An antibody Fv against a bacterial sugar dehydrogenase domain

A surface rich in acids, amides and exposed backbone poses a chemical problem: each polar group that a binder covers loses water and needs a replacement partner. Here that surface belongs to a bacterial UDP-glucose/GDP-mannose dehydrogenase N-terminal domain-containing protein. All the structures and binding effects that follow come from computation, with nothing measured at the bench.

Target sequence: MSITVAGTGYVGLVTGVCLAELGHQVTCIDIQEEKIETLQAGHSPIYEPGLEPLLQNNLSSGRLDFTTDSQSAHK

Starting Fv: VH: QVHLQQSGAELLRPGTSVKMSCKASGYTFTDNRIGWTKQRPGHGLEWIGDINPYSGNTNYNEKFKGKATLTADKSSSTAYMQFSSLTSEDSAIYYCARLGYDGEVFNIMDYWGQGTSVTVSS VL: DIILTQDELSNPVTSGESVSISCRSSKSLLILEDIYLLNWFLQRPGQSPQLLIYLVSKRASGVSDRFSGSGSGTDFTLEISRVKAEDVGVYYCQQNRRRPFTFGGGTKLEIK

Predicted complex (target, then binder):
Amino acid sequence: MSITVAGTGYVGLVTGVCLAELGHQVTCIDIQEEKIETLQAGHSPIYEPGLEPLLQNNLSSGRLDFTTDSQSAHK
Amino acid sequence: QVHLQQSGAELLRPGTSVKMSCKASGYTFTDNRIGWTKQRPGHGLEWIGDINPYSGNTNYNEKFKGKATLTADKSSSTAYMQFSSLTSEDSAIYYCARLGYDGEVFNIMDYWGQGTSVTVSS
Amino acid sequence: DIILTQDELSNPVTSGESVSISCRSSKSLLILEDIYLLNWFLQRPGQSPQLLIYLVSKRASGVSDRFSGSGSGTDFTLEISRVKAEDVGVYYCQQNRRRPFTFGGGTKLEIK
Repeated sequence: MSITVAGTGYVGLVTGVCLAELGHQVTCIDIQEEKIETLQAGHSPIYEPGLEPLLQNNLSSGRLDFTTDSQSAHK
Repeated sequence: QVHLQQSGAELLRPGTSVKMSCKASGYTFTDNRIGWTKQRPGHGLEWIGDINPYSGNTNYNEKFKGKATLTADKSSSTAYMQFSSLTSEDSAIYYCARLGYDGEVFNIMDYWGQGTSVTVSS
Repeated sequence: DIILTQDELSNPVTSGESVSISCRSSKSLLILEDIYLLNWFLQRPGQSPQLLIYLVSKRASGVSDRFSGSGSGTDFTLEISRVKAEDVGVYYCQQNRRRPFTFGGGTKLEIK
């Protein structure tokens, strides 16, 4: 199932990572380029125990993507 | 062993289109993005874009938006790049590369295909 | 876009010498704490680029310890000790800090 999450603040990021961990295809969108760049490299801009390993696992499986481009997420 | 095999050289007329391929083997195709790079003498290396083969999601260099179209076929473990409205400036060698993960950071161009030479002649 | 600038080597290098290749970035390549996203590639004549160094200083699998990288912020250096004939080619720095990913203009290494 393909899911789009708007925003990569604490709630959006944790939600997106958790949905990807459940097996969903997740695309997280944010307008803040530096935040998206950090996430795309595999690092969380927020500290939450256990979040970064889950983020990295779901990036490496392809289930999780981060982008600033809302048009890519509408396919 | 990771290997990226690219399609053969193309000789094309201006105004036409071309679709080149990059077949991956030696790893799980959907685990890594595939990036594409253009190399012309005097213009160095230019990143065109990349694709997540799992989702089909793409990133494009704005310079190539509308020009390049990236796709992937999971069943054949093959990524594709199509160029439209070819001009002599599109004559170049085009490489695909896997965007790898070293355990700490992503997007490391760790394995490259052999390149596809495209020549656009009048 | 992040612009990477590489200087040319002034003369061909004598086999066995050491050489330094510089790369300067128009913006900091820092992603987090002391992690900088700067990589080095070698393109030998007639071949595709080959990853040498990633994360400024980490050698890719199978790369000789004669290659070392250093730097931070916007200034980075590739060092090649005891240069050999097999090291001939063009060296590119590349940043994966921010899309569009960009390459330096290349530094050609020749042996006399």

Binder residues carry H: for the heavy chain or L: for the light chain, numbered sequentially along each rather than by an antibody scheme. Unprefixed residues, such as H43 and L59, are the target's.

At the start, CDR-H1 and CDR-H2 gather around D65 on a target strand, and CDR-H3 lies across A41, H43 and the helix bearing Q56. CDR-L3 faces the helical glutamates E34 and E37. Each trial modifies the best design so far and is compared with it.

Trial 1. The substitutions are Y to N at position H:54, V to G at H:105 and I to L at L:31. The tyrosine rests against Q25, G62 and R63, the valine grazes A41 and H43, and the isoleucine contacts T38 and A41. The combination is predicted to be deleterious and is dropped. No dependable complex emerges; lost side-chain bulk may matter, but the effects cannot be separated.

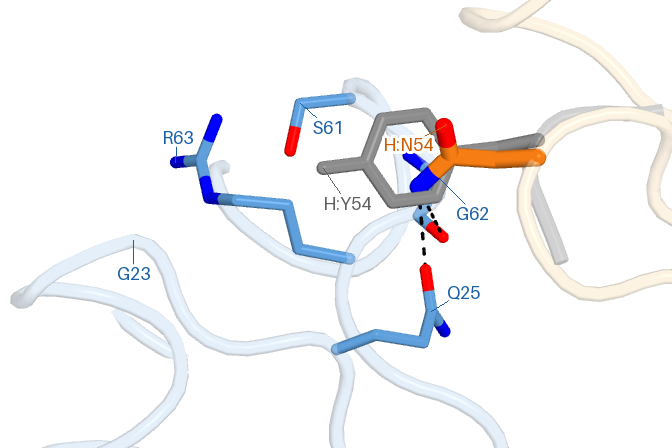
Y to N at H:54 near Q25, G62 and R63, with the old side chain gray, the new one orange and target residues blue. Throughout, dashed lines are the polar contacts of just the one model drawn; the text counts only contacts that most of the models share.

Trial 2. Y to F at position H:54 removes just the hydroxyl from the ring lying against Q25, G62 and R63. The prediction is deleterious, so tyrosine stays. The binder's placement becomes uncertain, and the original contacts do not explain why, since they include no hydrogen bond from that hydroxyl.

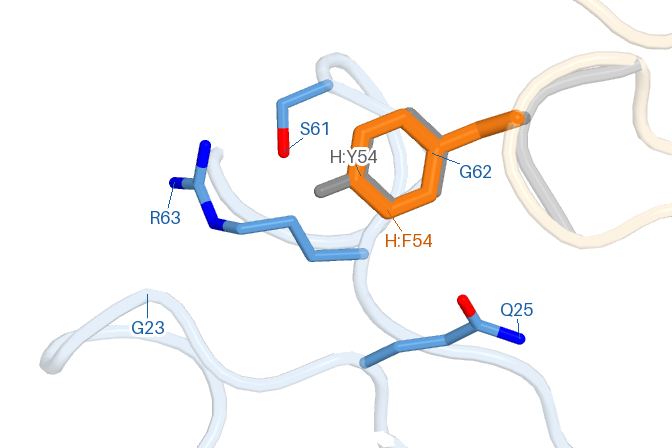
Y to F at H:54, beside Q25, G62 and R63.

Trial 3. This trial combines N to R at position H:52, T to N at H:58 and L to I at L:32. H:N52 hydrogen-bonds to D65 and the G62 backbone, H:T58 skims S72, and L:L32 leans on H43. The set is predicted to be strongly deleterious and is discarded. With no reliable model to inspect, one possibility is that arginine is too long to reproduce the asparagine's short bridge.

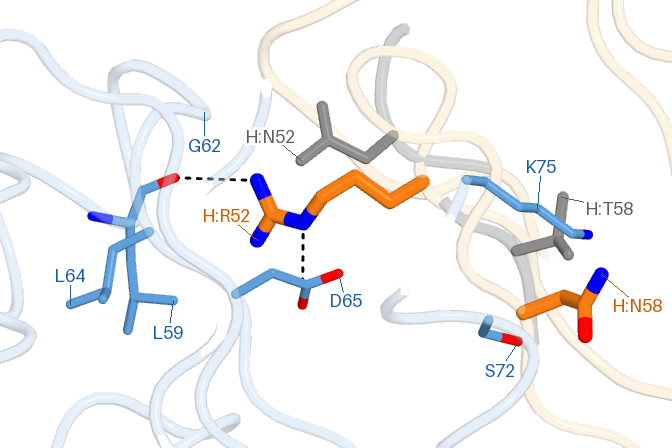
N to R at H:52 and T to N at H:58, with G62, D65 and S72.

Trial 4. Y to K at position H:54 puts a flexible cation in place of the ring contacting Q25, G62 and R63. A strongly deleterious effect is predicted, and lysine is rejected. The complex cannot be modelled with confidence. Repulsion from R63 is a plausible contributor.

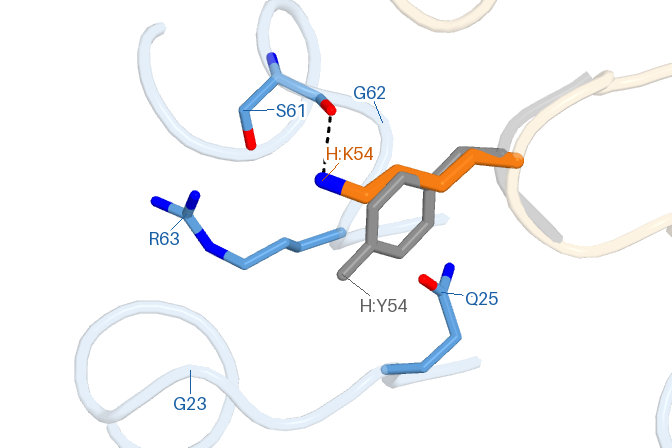
Y to K at H:54, near Q25, G62 and R63.

Trial 5. R to G at position L:99 removes a CDR-L3 side chain that hydrogen-bonds to Q40. This is predicted to be beneficial, and the variant becomes the best design so far. The backbone of L:G99 now bonds to E37. L:R97 loses its salt bridge to E37 but bonds to T38, while L:R98 settles against E34 and H:N57 against D65. Glycine may help the loop reseat along the helix.

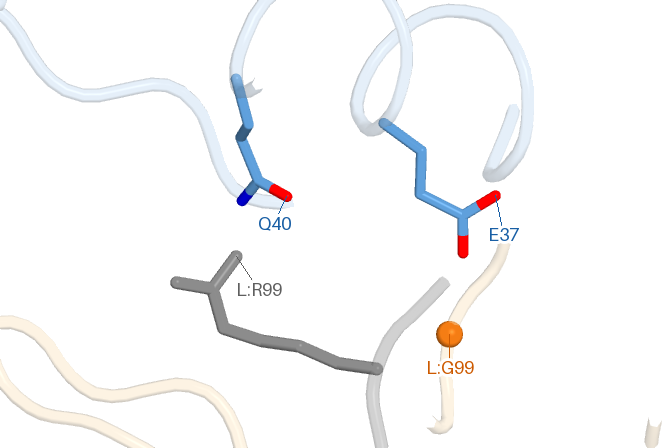
R to G at L:99, with E37 and Q40.

Trial 6. Next come N to V at position H:57, I to H at L:31 and R to G at L:98. H:N57 hydrogen-bonds to T27 and D65, L:I31 touches T38, and L:R98 forms salt bridges with E34 and E37. Together they are predicted to be strongly deleterious and are not kept. No trustworthy arrangement results, perhaps because valine and glycine remove polar side chains from both ends of the interface.

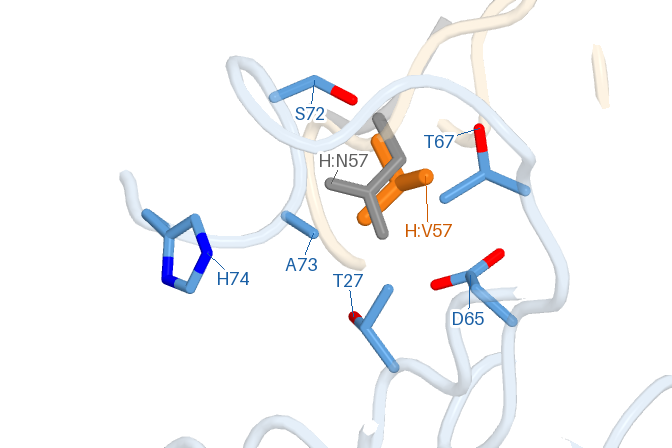
N to V at H:57, near T27 and D65.

Trial 7. The substitutions are N to L at position H:52, N to K at H:57 and L to V at L:37. Both asparagines bond to D65, with H:N52 also reaching G62 and H:N57 reaching T27; L:L37 only brushes A41. The predicted effect is strongly deleterious, and the variant is set aside. Its binding mode is unresolved. Leucine's side chain cannot hydrogen-bond, and lysine, although opposite in charge to D65, probably fits poorly where a short amide sat.

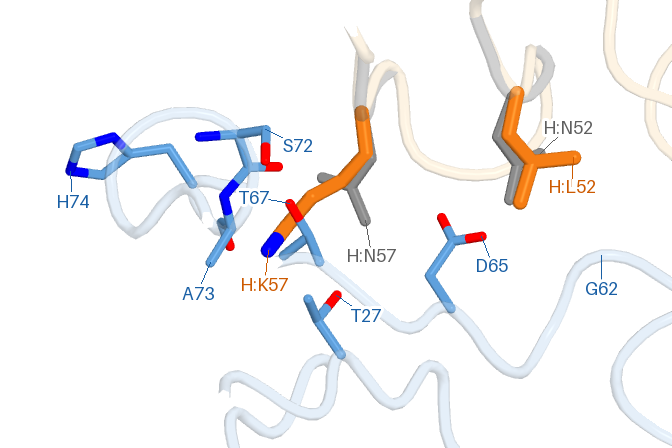
N to K at H:57 and N to L at H:52, laid onto the earlier design's pose near T27, G62 and D65.

Trial 8. T to H at position H:30, T to L at H:58 and N to L at H:59 alter the rim. H:T30 grazes S61 and G62, H:T58 has no persistent contact, and H:N59 skims Q40 and T67. This set is predicted to be strongly deleterious and goes no further. The model finds no convincing placement, a result these faint contacts do not explain.

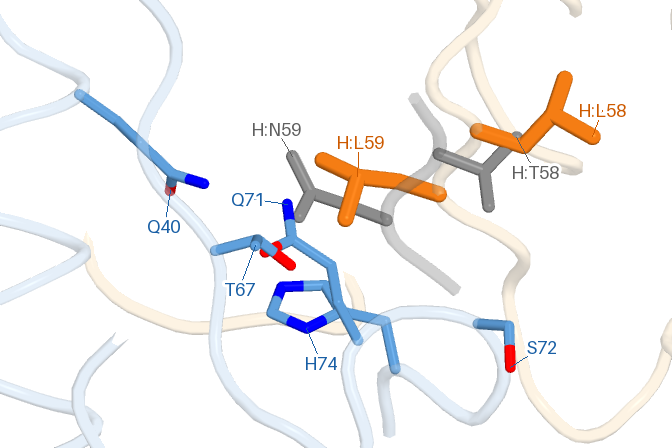
N to L at H:59 and T to L at H:58, with Q40, T67 and S72.

Trial 9. The light chain receives I to H at position L:31, R to N at L:97 and G to R at L:99. L:I31 contacts T38, L:R97 pairs with E34 and bonds to T38, and the L:G99 backbone bonds to E37. The prediction is strongly deleterious, so none is retained. The docking is unreliable. Losing the charge opposite E34 could contribute, as could histidine at L:31, which also appears in trial 6.

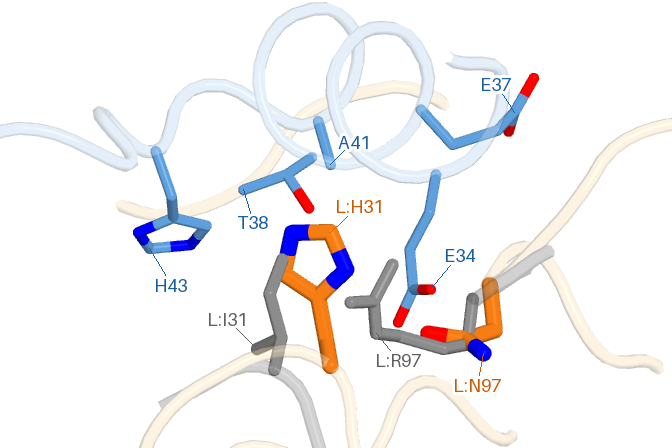
I to H at L:31 and R to N at L:97, near E34, E37, T38 and H43.

Trial 10. This trial joins F to L at position H:106, R to H at L:98 and G to R at L:99. H:F106 covers A41, G42, Q56, L59 and S60, and bonds backbone to backbone with A41. L:R98 pairs with E34 and E37, and L:G99 bonds to E37. The combination is predicted to be beneficial, and all three carry forward.

H:L106 keeps the backbone bond and the contacts with A41, L59 and S60. L:H98 hydrogen-bonds to E37, while L:R99 keeps the backbone bond to E37 and recovers Q40. Elsewhere, L:R97 regains its E37 salt bridge, H:Y101 reaches S60, and the H:E104 backbone bonds to Q56. No single substitution can be credited, but the E37 backbone bond evidently does not require glycine.

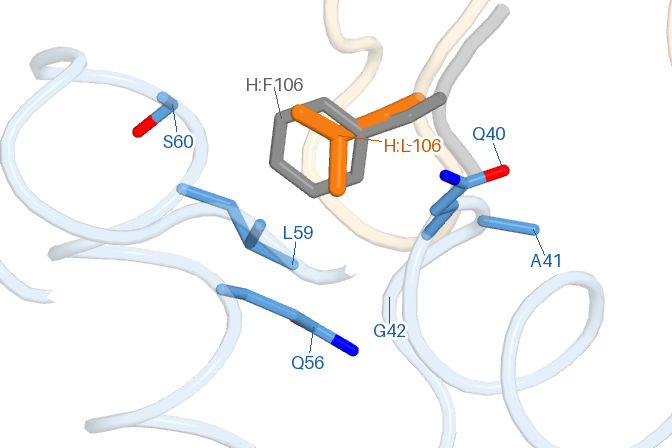
F to L at H:106, among A41, G42, Q56, L59 and S60.

Trial 11. The substitutions are I to T at position L:31, L to Y at L:37 and H to N at L:98. L:I31 lies against T38 and H43, L:L37 brushes A41, and L:H98 bonds to E37. A strongly deleterious outcome is predicted, and the design stays as it was. No credible complex is obtained. Threonine offers less nonpolar surface and tyrosine may crowd A41, though neither is tested alone.

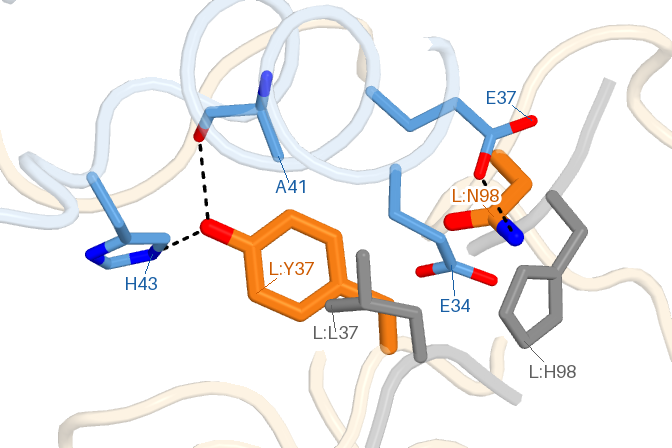
L to Y at L:37 and H to N at L:98, with E34, E37, A41 and H43.

Trial 12. L to S at position L:32 shrinks a CDR-L1 side chain resting on H43. The substitution is predicted to be beneficial and is adopted. Serine makes only faint contact with H43, and H:V105 now sits against that histidine. A small polar residue may leave more room for CDR-H3 to approach.

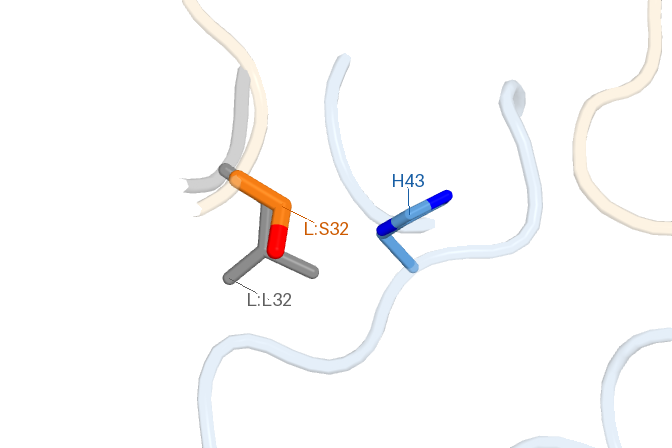
L to S at L:32, beside H43.

Trial 13. Y to W at position H:54 accompanies Y to N at H:101 and L to I at L:37. H:Y54 contacts Q25, G62 and R63; H:Y101 bonds to Q56 and lies against Q56 and S60; L:L37 grazes A41. The trio is predicted to be strongly deleterious and is dropped. Tryptophan and isoleucine keep the old contacts, but H:N101 retains only a hydrogen bond to S60. H:L106 exchanges S60 for G42, and H:V105 leaves H43. Poorer coverage of the Q56 helix is a possible cause.

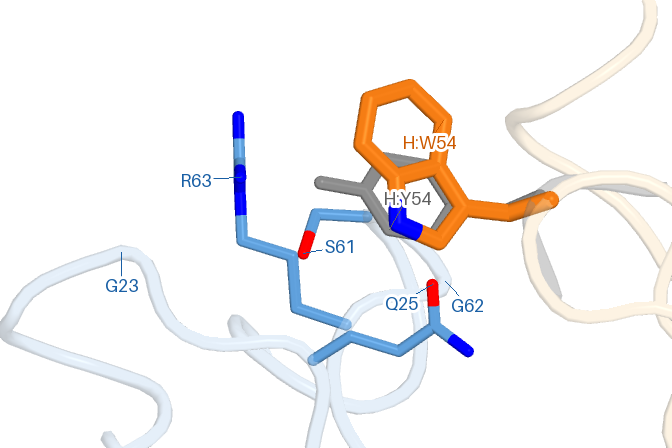
Y to W at H:54, near Q25, G62 and R63.

Trial 14. The substitutions are Y to F at position H:54, S to N at H:55 and E to L at H:104. The tyrosine contacts Q25, G62 and R63, the serine touches Q25 and bonds to D65, and the glutamate's backbone bonds to H43 and Q56. The prediction is deleterious, and the set is rejected. All those contacts survive, so they offer no explanation, although the result agrees with phenylalanine's showing in trial 2.

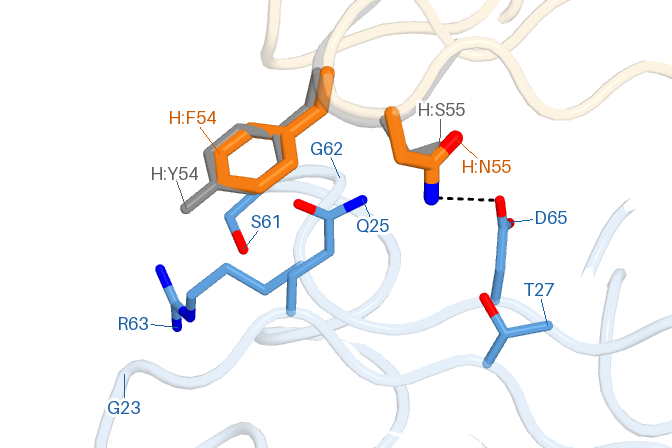
Y to F at H:54 and S to N at H:55, with Q25, G62, R63 and D65.

Trial 15. N to G at position H:32 comes with Y to E at H:54 and I to L at L:31. H:N32 has no lasting contact, H:Y54 meets Q25, G62 and R63, and L:I31 meets T38 and H43. Predicted to be beneficial, this variant becomes the best design so far.

H:G32 forms a backbone-to-backbone hydrogen bond with S60, H:E54 touches only G62, and L:L31 adds A41 to its contacts. L:S32 now bonds to H43, which H:V105 releases. Glycine may let CDR-H1 approach more closely, and glutamate may suit the neighborhood of R63, although no salt bridge appears. Their individual contributions remain unknown.

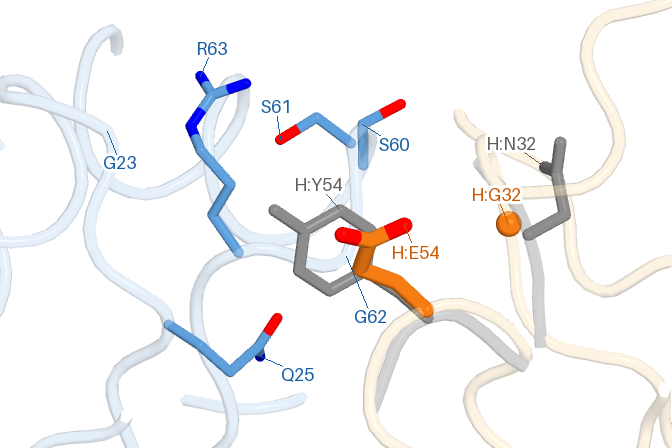
Y to E at H:54 and N to G at H:32, with Q25, S60, G62 and R63.

Trial 16. Y to F at position H:101 removes the hydroxyl from a residue that bonds to Q56 and lies against Q56 and S60. The effect is predicted to be neutral, and tyrosine is retained. Phenylalanine loses the hydrogen bond but keeps the packing, suggesting that the ring matters more than its hydroxyl.

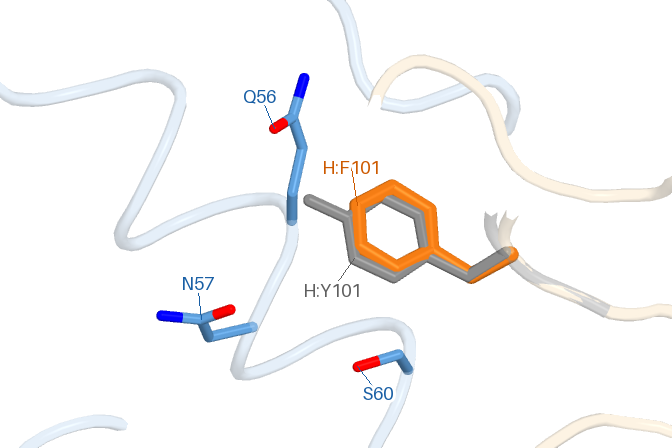
Y to F at H:101, beside Q56 and S60.

The best design overall comes from trial 15, with a confidently modelled interface and predicted binding far better than the start's. It carries H:G32, H:E54, H:L106, L:L31, L:S32 and L:H98, while L:99 has returned to its original arginine.

Final Fv: VH: QVHLQQSGAELLRPGTSVKMSCKASGYTFTDGRIGWTKQRPGHGLEWIGDINPESGNTNYNEKFKGKATLTADKSSSTAYMQFSSLTSEDSAIYYCARLGYDGEVLNIMDYWGQGTSVTVSS VL: DIILTQDELSNPVTSGESVSISCRSSKSLLLSEDIYLLNWFLQRPGQSPQLLIYLVSKRASGVSDRFSGSGSGTDFTLEISRVKAEDVGVYYCQQNRHRPFTFGGGTKLEIK

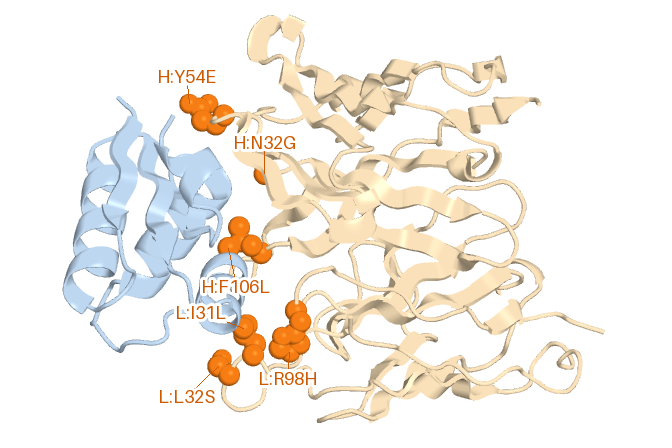
The whole final complex, with the target pale blue, the binder pale orange and side chains that differ from the start as orange spheres.

Around D65, the predictions favor a salt bridge from H:R33 and short hydrogen-bonding side chains at H:52, H:55 and H:57. Across A41 and the Q56 helix, they favor a ring at H:101 and a nonpolar residue such as leucine at H:106, supported by backbone bonds from H:G32, H:E104 and H:L106. Near H43, the favored pairing is leucine at L:31 with a small polar serine at L:32. The acidic helix is best met by arginine at L:97, a hydrogen-bond partner for E37 at L:98, and the backbone of L:99.

The predictions argue against lysine or phenylalanine at H:54, where the best design has glutamate. They also discourage replacing the asparagines at H:52 and H:57, removing the charge at L:97, or placing a polar residue at L:31, though these cautions rest on combined substitutions.